Scientist: The surface this binder covers on YmgD protein, from Roseobacteraceae, is mostly helical, with hydrophobic patches among many acidic residues.

The target sequence is: MHNIIKIAAVAAVALTASSASAQMDAEMSRILDAAMPYMHHSCESVLANYGEDENQVAEIVRLMVAVSLFNREYNIEAMFPDETERATLKDKFTAALEEKCEADPNTLLAGAVDAAVEDAVH

The starting minibinder is: MADIYKALDGLSVEERKEAVVYIFRELFREPRRRRGRGGEEAEEEFRSIMDFYESLDADDDDELREALRRLRRAFRRRRGDDDDDRRAA

Co-folded model of the target and the binder:
Amino acid sequence: MHNIIKIAAVAAVALTASSASAQMDAEMSRILDAAMPYMHHSCESVLANYGEDENQVAEIVRLMVAVSLFNREYNIEAMFPDETERATLKDKFTAALEEKCEADPNTLLAGAVDAAVEDAVH
Amino acid sequence: MADIYKALDGLSVEERKEAVVYIFRELFREPRRRRGRGGEEAEEEFRSIMDFYESLDADDDDELREALRRLRRAFRRRRGDDDDDRRAA
Repeated sequence: MHNIIKIAAVAAVALTASSASAQMDAEMSRILDAAMPYMHHSCESVLANYGEDENQVAEIVRLMVAVSLFNREYNIEAMFPDETERATLKDKFTAALEEKCEADPNTLLAGAVDAAVEDAVH
Repeated sequence: MADIYKALDGLSVEERKEAVVYIFRELFREPRRRRGRGGEEAEEEFRSIMDFYESLDADDDDELREALRRLRRAFRRRRGDDDDDRRAA
């Protein structure tokens, strides 16, 4: 019995047994992996390091929003079924994030994002 | 959760790097189905989150970029890195 054969059999079973769940887990893992290099930054330091690339900083914030929502297990469409409500949610989140980061530039950006999500949904 | 973020605020950048990688990997190690609740509920939640994530990147009305731009300008002014503001004053 070779370890190569055992490894191949395990990989094949994993791929066939959980493909739908594996897709969601793979996407969540991709989001977390993409966010991870930035999760240590404060509001001020992310803008100091990456602020010249507005698209990159916006993407960093969006990744942190996704992490916050996944961790909280929020179903945004169920909570805000009307598109107007979801547009208002975006505005409230953005205003709350700006307020929190301006009040304490040294706060962890991921924490400010998470708190802004909470403020926006309540 | 908010306690985790506050605990990290007191650390240096390098300490945060190590702590963040460890903590968030541990928080998201398990599949989101903690009760074994079906893929339908988890899938609806996942889609709703990804739709919202994508909506924050709307091209014509990107209030997020504007807010970040304002923050960057304010932070540069506080640190004195904005030469244009200094010359204008």

Colleague: All structures and outcomes here come from computation, and none from measurement.

Scientist: Binder M50 rests against the target's I31 and F70. How does M50R affect the bound state?

Colleague: Its predicted stability is about the same. Arginine trades those contacts for a salt bridge with target E27, perhaps an even exchange. The starting design remains the running best.

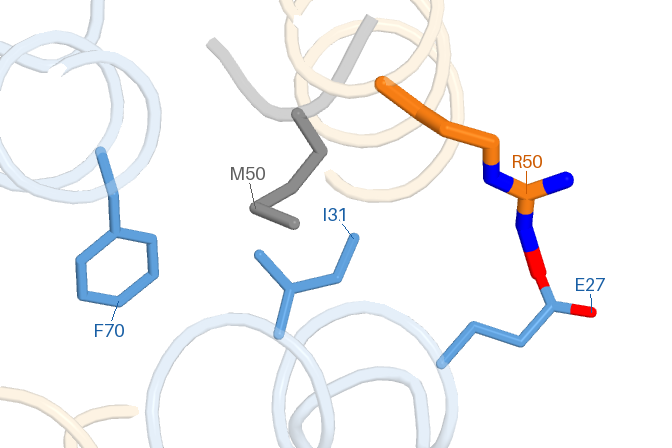
M50R near target E27, I31 and F70, with the old side chain gray, the new one orange and target residues blue. The close-ups each come from a single predicted structure, whose polar contacts are dashed; a bond that most other predictions lack is treated as absent in the text.

Scientist: Binder P31 grazes target D25, A74 grazes E102, and R87 has no lasting contact. What affinity change is expected from P31A, A74R and R87P together?

Colleague: An expected increase, making this candidate the running best. A31 meets target F70, R74 forms a salt bridge with E102, and P87 makes no lasting contact. Charge pairing and relieving a helix of proline could both help, but their effects can't be separated.

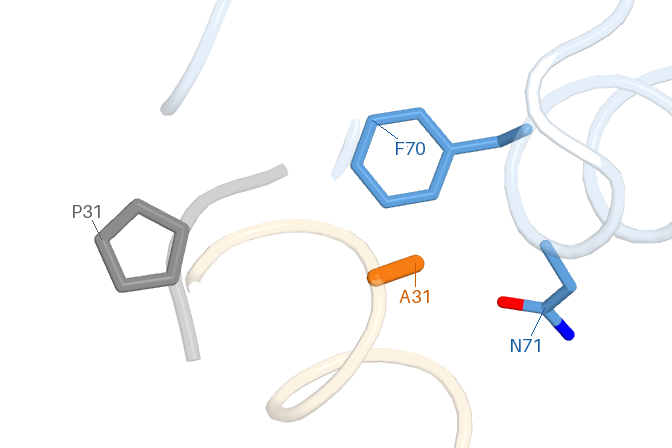
P31A near target F70 and N71, with the old binder overlaid on the new pose.

Scientist: Binder V21 touches target M36, I49 sits against A66, L69 and F70, and A88 is free of the target. Are V21R, I49V and A88D jointly harmful or helpful?

Colleague: Harmful, the prediction says, so all are dropped. R21 hardly reaches M36, the smaller V49 keeps the same partners, and D88 stays free. Thinner hydrophobic packing may be responsible, though no single change can be blamed.

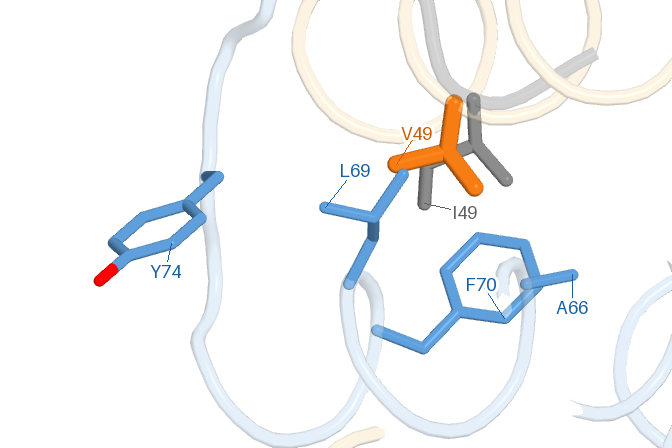
I49V near target A66, L69, F70 and Y74.

Scientist: Binder L27 only brushes target N71. How does binding shift, if at all, with L27V?

Colleague: Predicted binding shifts downward, so leucine stays. Valine brushes N71 too, while binder R34 loses a hydrogen bond to that residue's backbone. The local contacts explain little; valine's poorer fit in helices may matter.

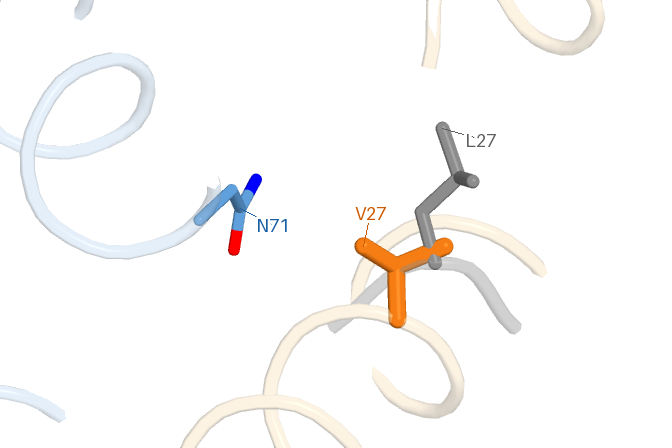
L27V beside target N71.

Scientist: Binder A31 lies against target F70. What does A31G do to the bound state?

Colleague: The modelled complex is stabilised, and this becomes the running best. Glycine scarcely touches F70, so direct contact doesn't explain the gain. It might let the helix settle differently.

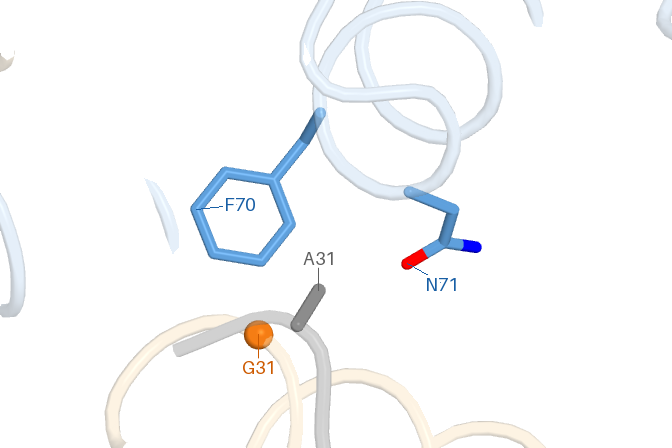
A31G near target F70 and N71.

Scientist: Binder V20 contacts target M39 and H40. What should V20I do to affinity?

Colleague: Nothing to speak of is predicted, and valine stays. Isoleucine has the same partners, so its extra carbon apparently adds little.

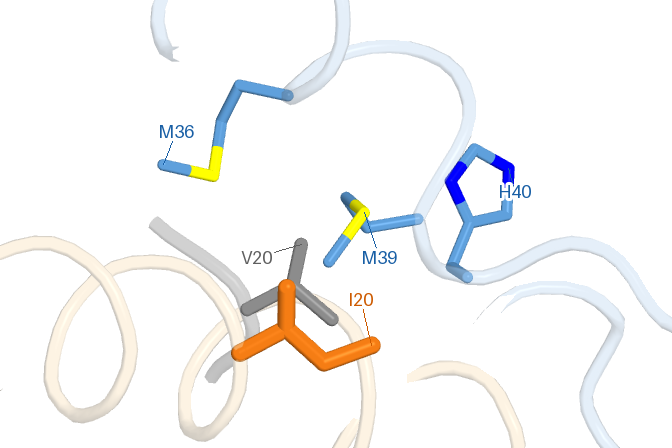
V20I near target M36, M39 and H40.

Scientist: Besides V20 on M39 and H40, binder D57 pairs with target R62, and R72 lies along L47, G51 and E52. Do V20F, D57W and R72D together help or hurt?

Colleague: They hurt badly in the prediction and are discarded. F20 touches target M39 and L108. W57 spreads over R62, V65, K90 and F93 but forfeits the salt bridge. D72 retains only L47 and brings negative charge near E52. Poorer charge matching or crowding could be at fault, with no one change singled out.

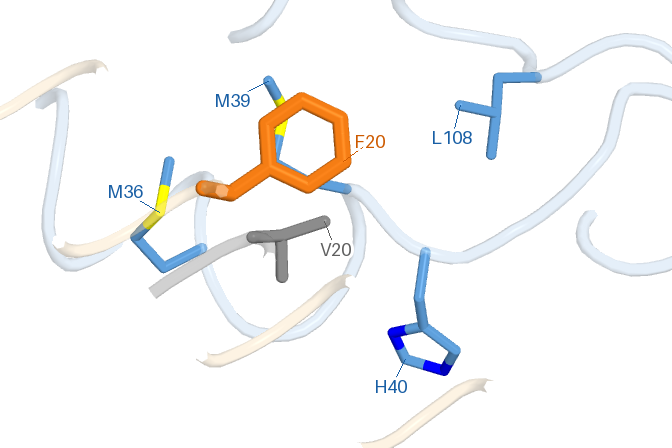
V20F near target M36, M39, H40 and L108.

Scientist: Binder E45 leans on target E73. Which way does binding move with E45L?

Colleague: Sharply downward, as computed, so glutamate stays. Leucine touches E73, Y74 and N75, yet binder contacts with M36, H40 and N71 disappear elsewhere. A hydrophobic side chain may sit badly against this largely polar loop, though the cause is unclear.

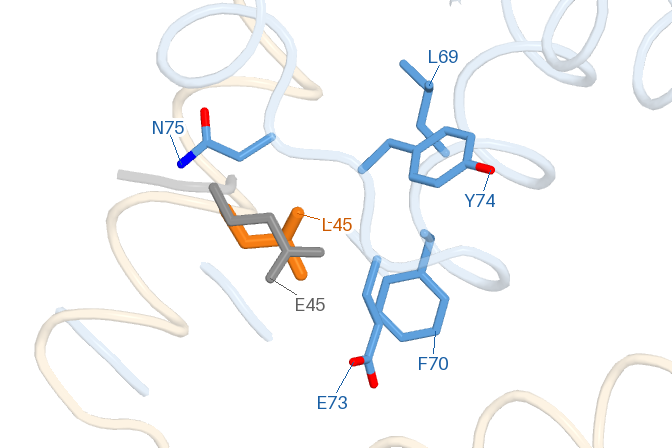
E45L near target L69, F70, E73, Y74 and N75.

Scientist: Binder E63 skims target D91 and T94. How would you describe the effect of E63M on the complex?

Colleague: Its modelled stability is essentially unaltered, and the change isn't kept. Methionine rests on D91 and removes a like charge, but this position seems too peripheral for that to matter.

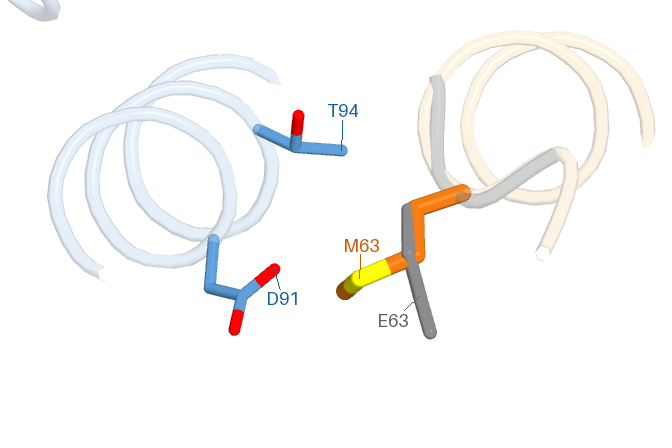
E63M near target D91 and T94.

Scientist: Binder K17 lies against target H40. What is the expected affinity change for K17N?

Colleague: A predicted decrease, so lysine stays. Asparagine keeps the contact and adds a hydrogen bond to H40, but neighbouring binder R16 stops packing there. That loss, or asparagine's weak helix preference, may outweigh the new bond.

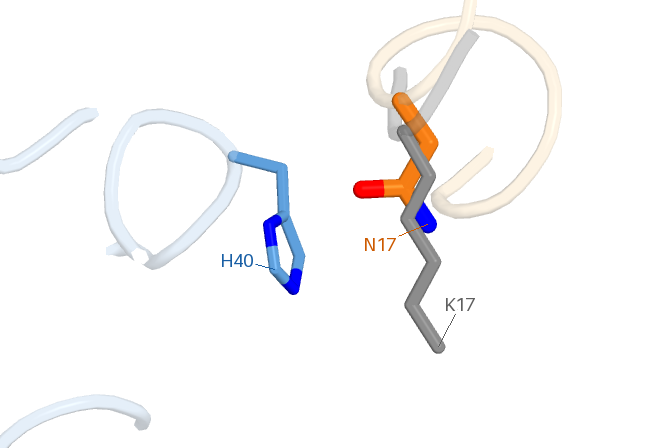
K17N beside target H40.

Scientist: Binder D61, in a loop, pairs with target K90 but is also near D91. Is D61P harmful or helpful?

Colleague: Roughly neutral by prediction, and it isn't adopted. Proline has no lasting target contact. Losing an attraction and a repulsion together may cancel out.

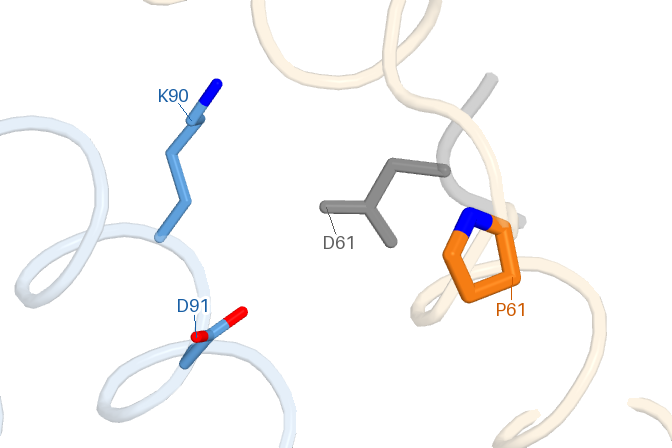
D61P near target K90 and D91.

Scientist: Binder D9 hydrogen-bonds to the backbone of target L108. Does binding shift with D9R?

Colleague: Predicted binding shifts upward, and this candidate is now the running best. Arginine gives up that bond, forms a salt bridge with target D104 and lies against N106. A long, positive side chain probably suits this acidic loop better.

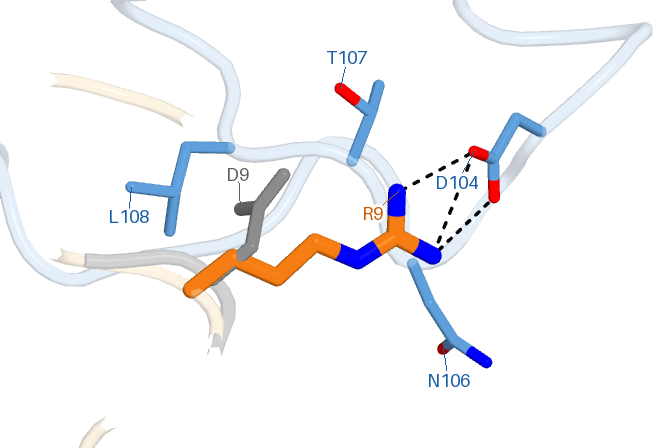
D9R near target D104, N106, T107 and L108.

Scientist: Binder R35 touches target F70 and E73 and hydrogen-bonds to the F70 backbone. What impact does R35I have on the bound state?

Colleague: The modelled complex is greatly destabilised, so arginine stays. Isoleucine contacts target M24 instead, and binder F24, L27 and F28 each lose a partner. Its side chain cannot donate the hydrogen bond, which may help hold this helix in position.

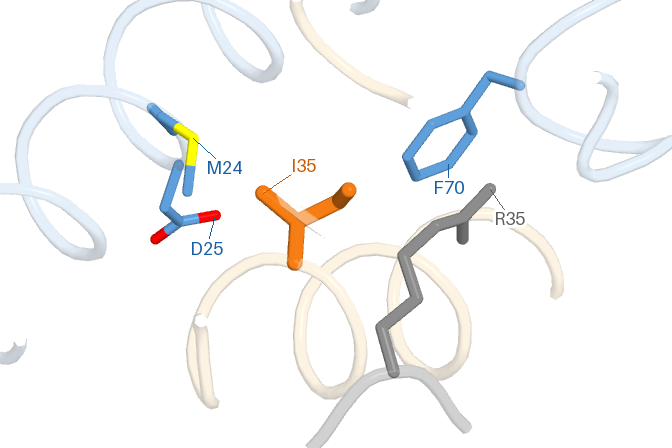
R35I near target M24, D25 and F70, with the old binder overlaid on the new pose.

Scientist: Binder R70 forms a salt bridge with target E98. What do you expect of affinity with R70K?

Colleague: Little predicted change, and R70 is retained. Lysine only just reaches E98, suggesting that this bridge is dispensable, at least while the positive charge remains.

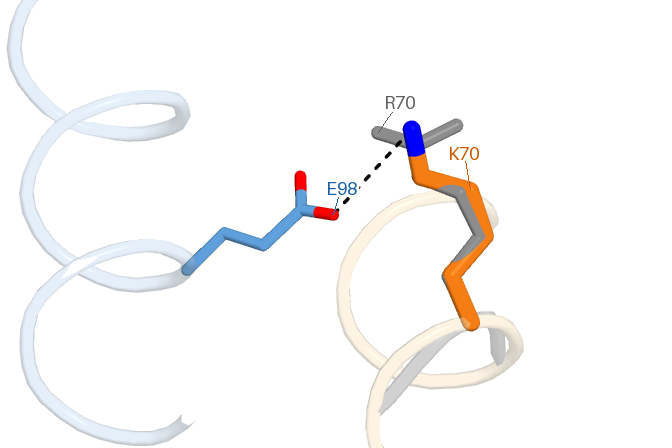
R70K beside target E98.

Scientist: Back to binder I49, against target A66, L69 and F70. Does I49N help or harm the complex?

Colleague: The predicted harm is large, so isoleucine stays. Asparagine keeps L69 and F70 and hydrogen-bonds to the Y74 backbone, but loses A66. Placing a polar amide in this hydrophobic patch probably costs more than the bond repays.

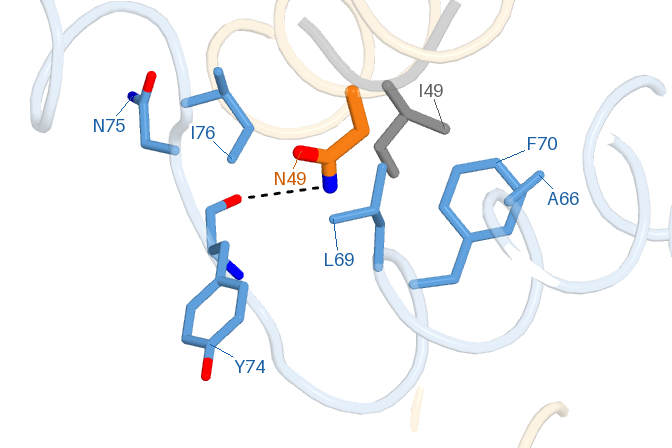
I49N near target A66, L69, F70, Y74, N75 and I76.

Scientist: Binder E43 touches target M24. Where does binding go with E43R?

Colleague: Predicted binding hardly moves, and the running best stands. Arginine also touches M24, so the contact probably depends on the carbon stem more than the charge.

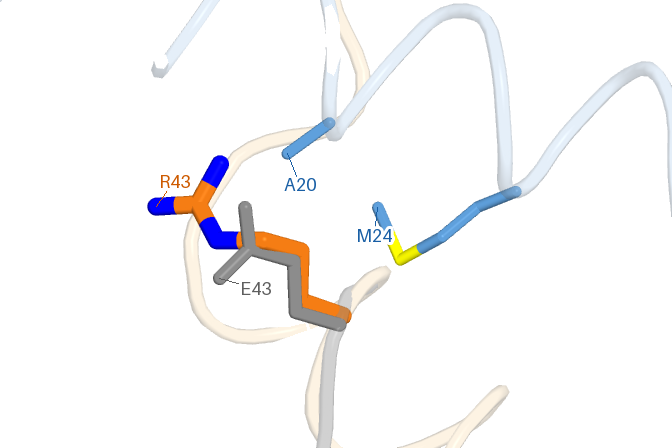
E43R near target A20 and M24.

Scientist: Which design is best overall?

Colleague: The one carrying D9R, P31G, A74R and R87P. It is predicted to bind far better than the start, with a confidently modelled interface.

Its sequence is: MADIYKALRGLSVEERKEAVVYIFRELFREGRRRRGRGGEEAEEEFRSIMDFYESLDADDDDELREALRRLRRRFRRRRGDDDDDRPAA

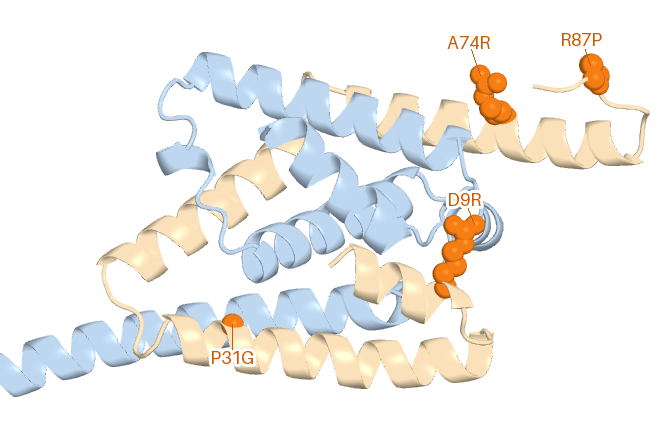
The final complex, with the target pale blue, the binder pale orange and side chains that differ from the start as orange spheres.

Scientist: So what does this target want from a binder?

Colleague: The predictions favor hydrophobic packing flanked by matched charges. Binder I49 needs a nonpolar side chain for target A66, L69 and F70. Binder F24, F28, F46, F52, L56, L68 and F75 supply further packing, though none is varied here.

Around that core, they favor arginine at binder position 9 for target D104 and at 35 for the F70 backbone, along with glycine at 31. R74 pairs with target E102, though its own contribution isn't isolated. Binder positions 43, 50, 61, 63 and 70 tolerate the replacements tried, as 20 does isoleucine.

They argue against shortening binder K17 to asparagine or L27 to valine, making I49 polar, or putting the hydrophobic replacements tried at R35 and E45. An added contact or hydrogen bond is not enough by itself to improve predicted binding.